Designing a minibinder against a Frateuria cupin

The target is a cupin domain-containing protein from Frateuria sp., possibly just one domain of it.

Target sequence: MNTAEAVIVDLPALARGLPAWQSHLLGQIGSARLKLLRMDEAPYVEETHDVSEALLVLDGALRLRIGGALRVAGAGQLCLVPAGVPHAVEEGSTGTLLIMDT

Its site consists mostly of loops, spanning Pro19 to Ser23, Asp40 to Glu47, His49 and Glu91, plus Arg33 on a strand. The binder is a helical protein of 89 residues.

Starting design: HETLNEIAQRELKEAVDIVRRVLRGRGEPERAQRTVEFIQSQYSQFYKAWKEYERRLAEGSAGEAEREAERAFEYFMLILSIVLFLVLQ

Co-folded model of the target and the binder:
Amino acid sequence: MNTAEAVIVDLPALARGLPAWQSHLLGQIGSARLKLLRMDEAPYVEETHDVSEALLVLDGALRLRIGGALRVAGAGQLCLVPAGVPHAVEEGSTGTLLIMDT
Amino acid sequence: HETLNEIAQRELKEAVDIVRRVLRGRGEPERAQRTVEFIQSQYSQFYKAWKEYERRLAEGSAGEAEREAERAFEYFMLILSIVLFLVLQ
Repeated sequence: MNTAEAVIVDLPALARGLPAWQSHLLGQIGSARLKLLRMDEAPYVEETHDVSEALLVLDGALRLRIGGALRVAGAGQLCLVPAGVPHAVEEGSTGTLLIMDT
Repeated sequence: HETLNEIAQRELKEAVDIVRRVLRGRGEPERAQRTVEFIQSQYSQFYKAWKEYERRLAEGSAGEAEREAERAFEYFMLILSIVLFLVLQ
């Protein structure tokens, strides 16, 4: 029996139980996927995506390197990375990301 | 002259490039992403063990430093084995 119910999820708490840097699919809204990611101080290699993505910092800080420039986003800040734009996570990040992509 | 950490950083980038090329070339882009994320998680463990090695060495705890270096080496070898597995398929 399938029961559709609204849920409330404590995302930072859920993320603390996950291995760092392995995204966890939370669900899908239309074509958009919602994924949870725990960061730690290790860097993440550069990547480029065919679609734009949104990286919402729930807590901690994301140290994002784009085009040689370091951009730091804290809790409540949103990074919009256009398709085709290379980006890497520099060492020293902490906390939790909510990732939205298609 | 290279430390294990310096070798691992170079090999991480190469490993990720290989994984992306191989799995995307097979039409498996989601598997490529998941595999890269797993490798990055293993590299995170390497990074932590290497930092602990450096700390223990600086404080003169050579035995503990060597154990941390051994842990770091194990994570590094796991990354390499994943890449080898994919290439041999």

All structures and binding effects here are computed predictions, not measurements. Each variant is built on and compared with the best design so far, called the reference. Residues belong to the binder unless assigned to the target.

1. Q: Is predicted binding enhanced by p.Val36Tyr/p.Glu37Leu/p.Tyr47Lys? A: No, greatly diminished, with no reliable pose. In the reference's second helix, Val36 grazes target Tyr44, Glu37 hydrogen-bonds to target Ser23, and Tyr47 lies against target Glu41, Ala42 and Pro43 while hydrogen-bonding to target Glu91. Any of the three mutations could be responsible.

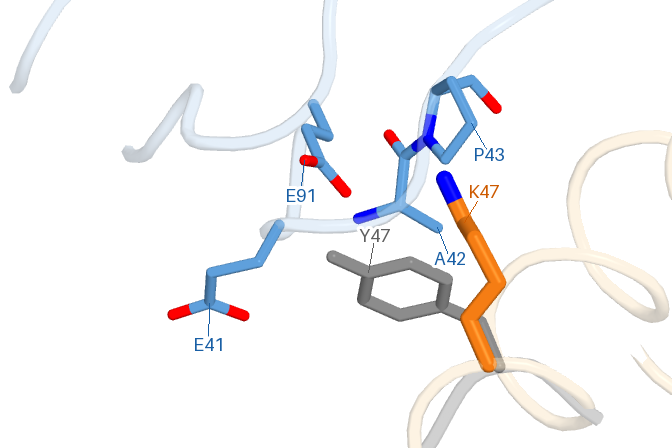
Here p.Tyr47Lys is overlaid on the earlier pose near target Pro43 and Glu91, with the old side chain gray, the new orange and target residues blue. Only one of the repeated predictions is pictured each time, with dashes for its possible hydrogen bonds; some don't hold up in repeat predictions, and the text doesn't count them.

2. Q: Up, down or flat: predicted binding after p.Glu30Tyr/p.Glu37Lys/p.Phe38Asn? A: Sharply down, and placement becomes uncertain. Tyrosine cannot reproduce Glu30's salt bridge with target Arg33, lysine reverses the charge at 37, and Phe38 only brushes target Gln22 to begin with. Their effects cannot be separated.

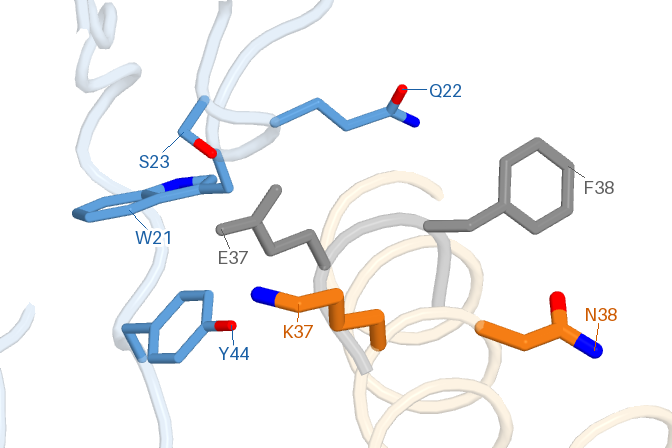
The p.Glu37Lys/p.Phe38Asn mutations appear near target Gln22 and Ser23.

3. Q: Which better describes p.Glu37Leu: a stronger predicted binder than the reference, or a weaker one? A: A much weaker one, without a dependable pose. Glu37 rests against target Gln22 and Ser23, hydrogen-bonding to the serine's backbone and side chain. Leucine's side chain cannot form these bonds, which probably anchor the helix. This mutation alone could account for variant 1.

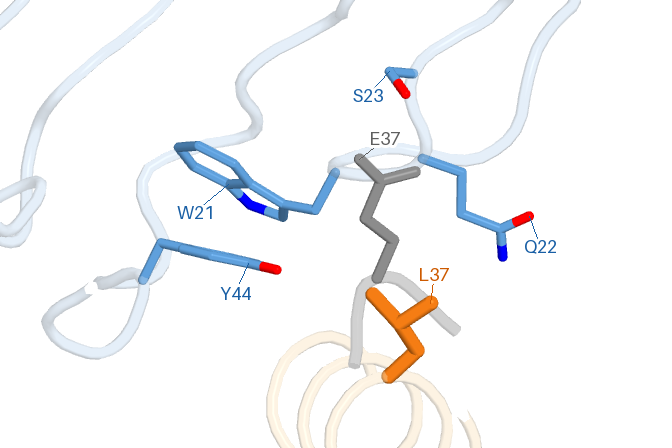
The p.Glu37Leu mutation appears beside target Gln22 and Ser23.

4. Q: Would you kindly say whether p.Arg20Lys/p.Glu37Asp/p.Tyr47His is predicted to bind more tightly or more loosely? A: Far more loosely, with no trustworthy pose. In the reference, first-helix Arg20 hydrogen-bonds to the backbone of target Glu46 and forms a salt bridge with target Glu47. Both charges survive, but all three replacements are shorter, so reach may matter.

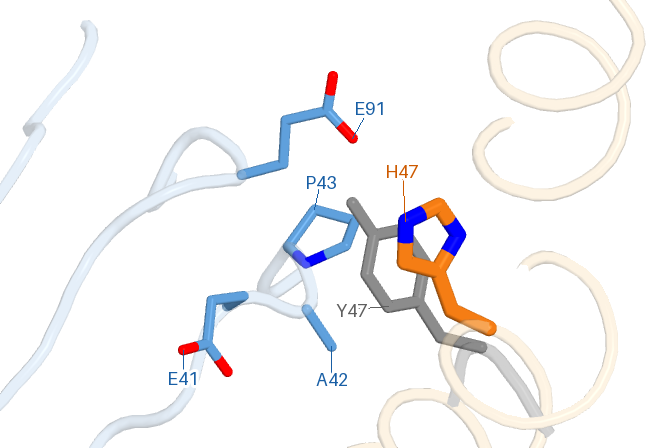
An overlay on the earlier pose shows p.Tyr47His near target Pro43 and Glu91.

5. Q: Is predicted binding enhanced by p.Ser41Gly? A: No, essentially unaltered. Second-helix Ser41 hydrogen-bonds to target Gln22 and the backbone of target Ala20, whereas glycine only skims that loop. Those bonds appear dispensable, and the reference stays.

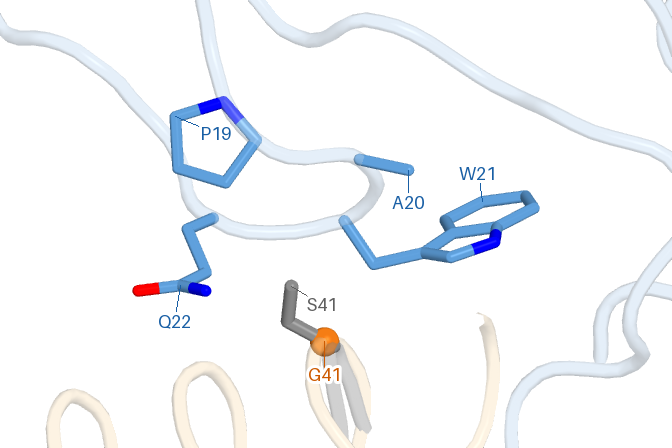
The p.Ser41Gly mutation appears beside target Ala20, Trp21 and Gln22.

6. Q: Up, down or flat: predicted binding after p.Gln40Arg/p.Ser41Ala? A: Far down, with no settled pose. Second-helix Gln40 hydrogen-bonds to the backbone of target Pro43 and Val45 and presses against target Tyr44 and Val45. Since position 41 tolerates glycine, the long, charged arginine is the likelier cause, though it is not tested alone.

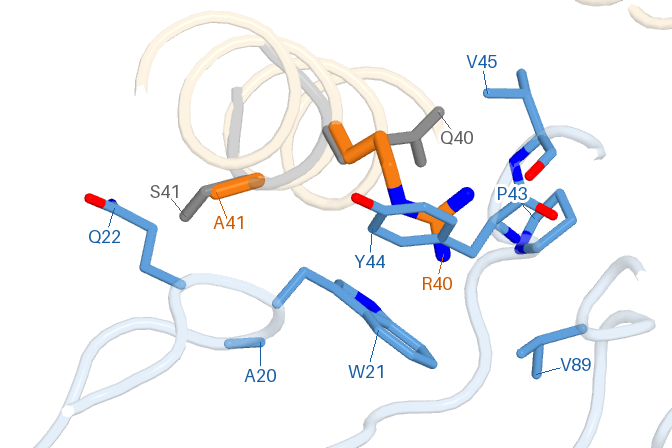
An overlay on the earlier pose shows p.Gln40Arg/p.Ser41Ala near target Gln22, Tyr44 and Val45.

7. Q: Is p.Gln40Tyr/p.Ser41His/p.Ser44Phe better described as a stronger or a weaker predicted binder? A: A much weaker one that cannot be placed reliably. Rings replace three polar side chains on the second helix, including Ser44, which hydrogen-bonds to target Asp40. Crowding and lost hydrogen bonds are both plausible causes.

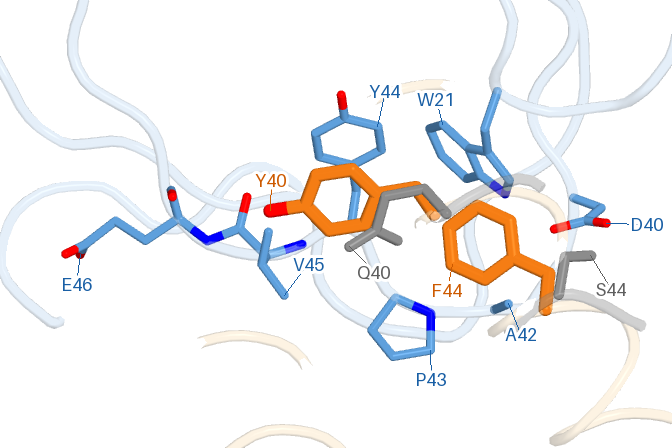
An overlay on the earlier pose shows p.Gln40Tyr/p.Ser44Phe near target Asp40 and Tyr44.

8. Q: Could you tell me whether p.Gln40Asn is predicted to bind more tightly or more loosely? A: More tightly, and it becomes the reference. Asparagine keeps the hydrogen bonds to the backbone of target Pro43 and Val45 and still leans on target Tyr44. Its packing against target Val45 goes, as does Arg20's salt bridge. The shorter amide may fit more comfortably, but the contacts alone do not explain the gain.

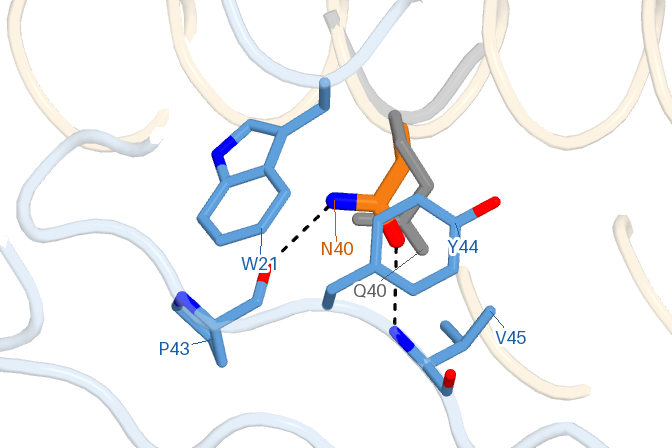
The p.Gln40Asn mutation appears beside target Pro43, Tyr44 and Val45.

9. Q: Is predicted binding enhanced by p.Tyr43His? A: No, essentially unaltered. From the second helix, either ring rests on target Pro43. Arg20 regains its salt bridge with target Glu47, while Asn40 loses its hydrogen bond to target Pro43, possibly an even trade. Tyr43 stays.

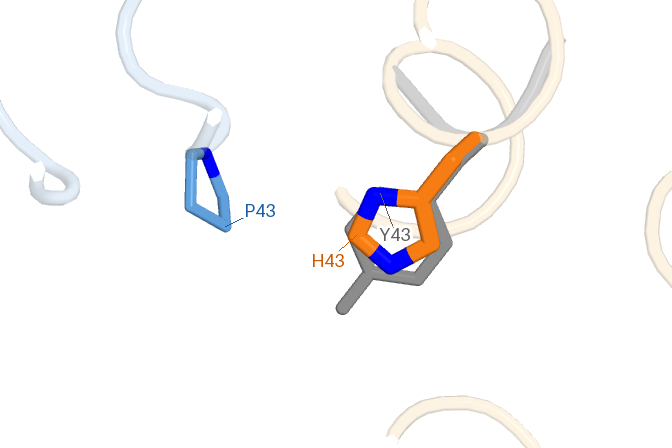
The p.Tyr43His mutation appears beside target Pro43.

10. Q: Up, down or flat: predicted binding after p.Val36Phe/p.Tyr47Glu? A: Steeply down, leaving the pose unresolved. Glutamate replaces the ring that sits beside target Glu41 and Glu91, inviting repulsion. Phenylalanine may also crowd target Tyr44 and Val45, which Val36 merely grazes.

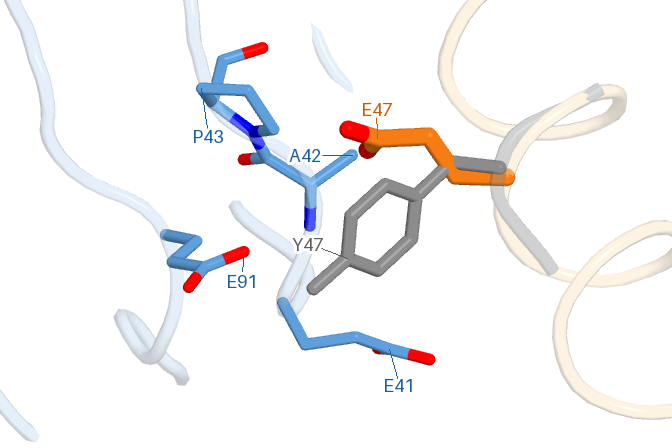
An overlay on the earlier pose shows p.Tyr47Glu near target Glu41 and Glu91.

11. Q: Which better describes p.Glu14Arg/p.Tyr75Arg: a stronger predicted binder or a weaker one? A: A stronger one, and both mutations carry forward. These positions, in the first and third helices, make no lasting target contact before or after. Added positive charge might suit the acidic site, but no direct contact explains the result.

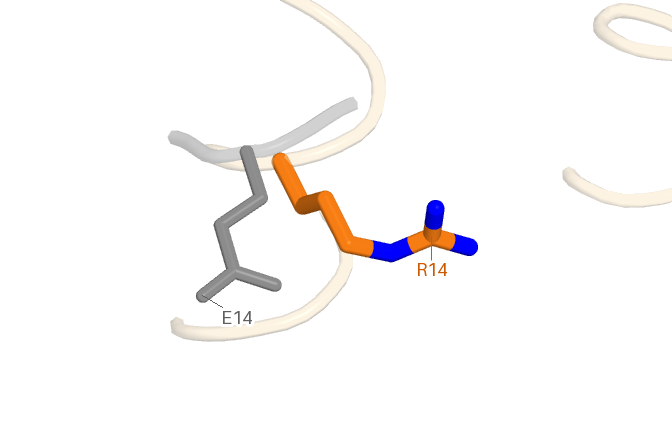
The p.Glu14Arg mutation appears with no target residue nearby.

12. Q: Would you kindly say whether p.Asn40Asp/p.Ser44Tyr/p.Tyr47Arg is predicted to bind more tightly or more loosely? A: Much more loosely, with no credible pose. Aspartate lacks the amide group that lets Asn40 donate a hydrogen bond to the target backbone, tyrosine adds bulk by target Asp40, and arginine removes the ring against target Pro43. Each could contribute.

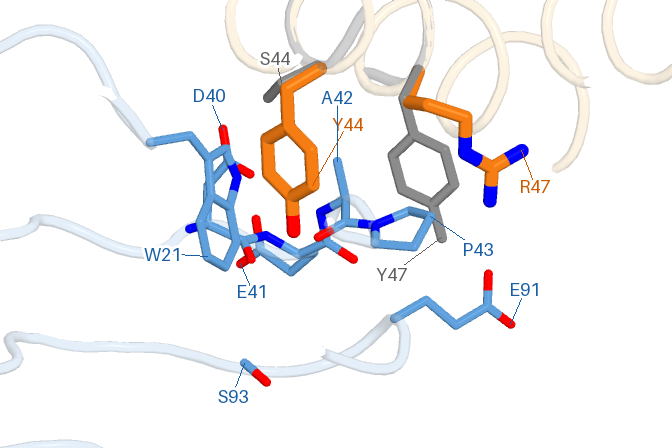
An overlay on the earlier pose shows p.Ser44Tyr/p.Tyr47Arg near target Asp40, Pro43 and Glu91.

13. Q: Is predicted binding enhanced by p.Gln9Ile/p.Asn40Leu/p.Ser41Phe? A: No, greatly diminished, and placement is unreliable. In the reference, first-helix Gln9 only skims target Pro43. The likelier trouble is that leucine cannot form Asn40's hydrogen bonds, or that phenylalanine needs more room than Ser41 near target Gln22.

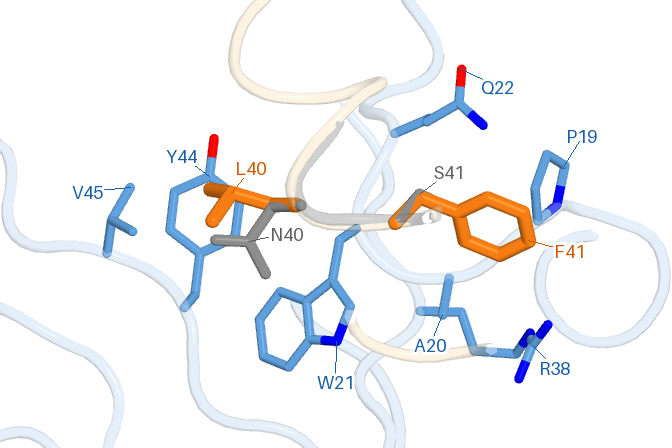
An overlay on the earlier pose shows p.Asn40Leu/p.Ser41Phe near target Gln22 and Tyr44.

14. Q: Up, down or flat: predicted binding after p.Lys13Arg? A: Flat. This first-helix swap preserves charge, and neither side chain touches the target consistently. Lys13 stays.

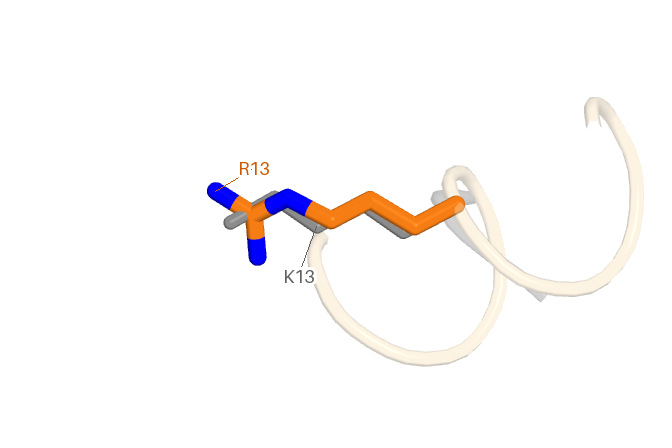
The p.Lys13Arg mutation appears with no target residue nearby.

15. Q: Is p.Glu11Gln/p.Glu28Met/p.Gln42Glu better described as a stronger or a weaker predicted binder? A: A stronger one, and it becomes the reference. The positions lie in the first helix, a loop and the second helix, respectively, with no persistent target contact before or after. Arg20 regains packing against target Glu47, suggesting an indirect effect that cannot be credited to any one mutation.

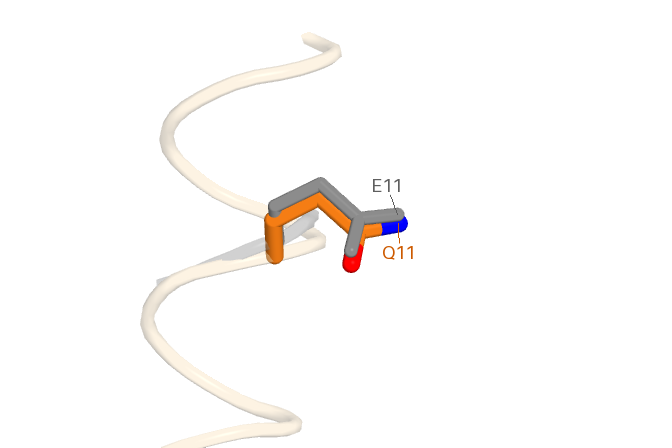
The p.Glu11Gln mutation appears with no target residue nearby.

16. Q: Could you tell me whether p.Leu12His/p.Arg24Lys/p.Asn40Tyr is predicted to bind more tightly or more loosely? A: Far more loosely. Tyr40 lies against target Trp21, Tyr44 and Val45 but lacks asparagine's backbone hydrogen bonds. In the first helix, His12 only grazes target Val45, where leucine fits snugly, and position 24 remains out of contact. Val16 also loses its packing on target Val45, and Arg20 its bond to target Glu46. The new ring contacts apparently cannot compensate.

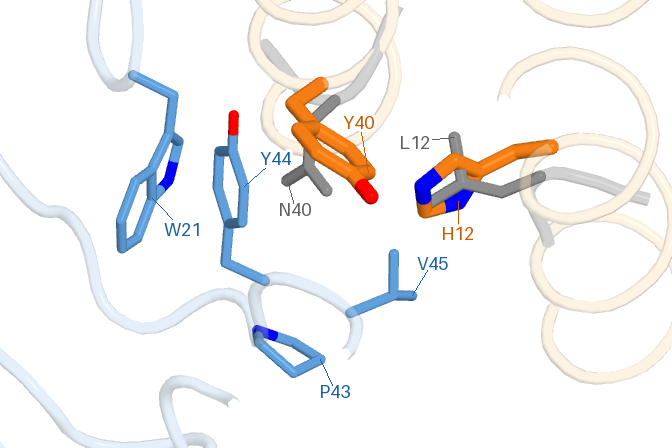
The p.Leu12His/p.Asn40Tyr mutations appear near target Trp21, Tyr44 and Val45.

17. Q: Is predicted binding enhanced by p.Glu30Ile? A: No, essentially unaltered. The second helix loses its salt bridge with target Arg33, and Arg20 stops packing against target Glu47, while Arg34 gains a hydrogen bond to the backbone of target Ser23. The bridge seems expendable, though Glu30 stays.

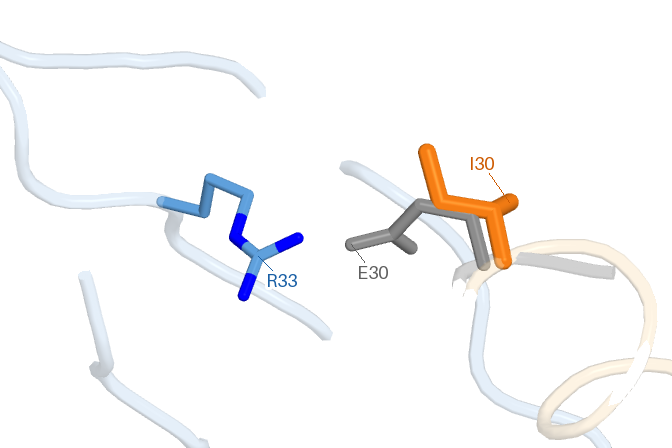
The p.Glu30Ile mutation appears near target Arg33.

18. Q: Up, down or flat: predicted binding after p.Leu12Met/p.Val16Ala? A: Flat, so the reference stands. Methionine covers target Val45 as leucine does, while the smaller alanine scarcely reaches it, and Arg20 loses its packing and salt bridge with target Glu47. One substantial hydrophobic contact here may suffice.

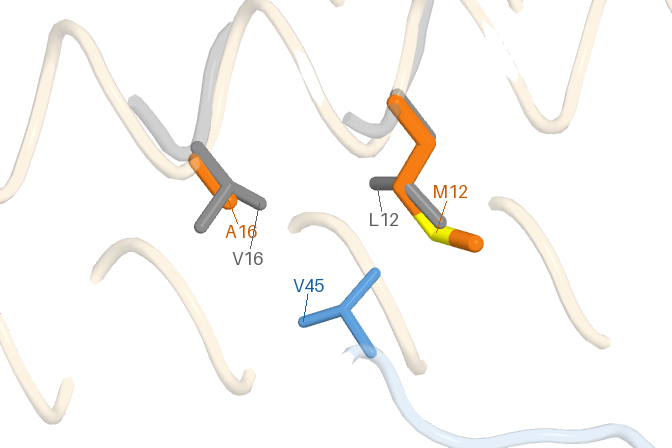
The p.Leu12Met/p.Val16Ala mutations appear beside target Val45.

The best design overall is variant 15, carrying p.Glu11Gln/p.Glu14Arg/p.Glu28Met/p.Gln40Asn/p.Gln42Glu/p.Tyr75Arg. It is predicted to bind far better than the starting design, with a confidently modelled interface in which Arg20 bridges to target Glu47 and Gln33 hydrogen-bonds to it.

Final design: HETLNEIAQRQLKRAVDIVRRVLRGRGMPERAQRTVEFINSEYSQFYKAWKEYERRLAEGSAGEAEREAERAFERFMLILSIVLFLVLQ

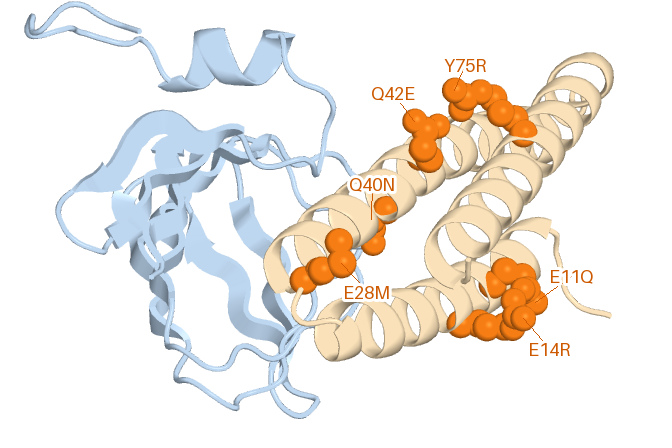
The final complex shows the target in pale blue, the binder in pale orange and side chains changed from the start as orange spheres.

The predictions favor a binder whose second helix meets the target's loops with well-placed hydrogen bonds: glutamate at 37 for target Ser23, and a neutral amide at 40, preferably asparagine, for the backbone of target Pro43 and Val45. They also support tyrosine at 47 near target Glu91 and small side chains at 41 and 44, although the unfavorable replacements there all come in combinations. A ring at 43 suits target Pro43, a hydrophobic residue at 12 suits target Val45, and Arg20 reaches target Glu46. The salt bridges from 20 and 30 look optional, and mutations outside the interface can help. The predictions argue against leucine at 37 and, less directly, against bulky, charged or purely hydrophobic residues at 40.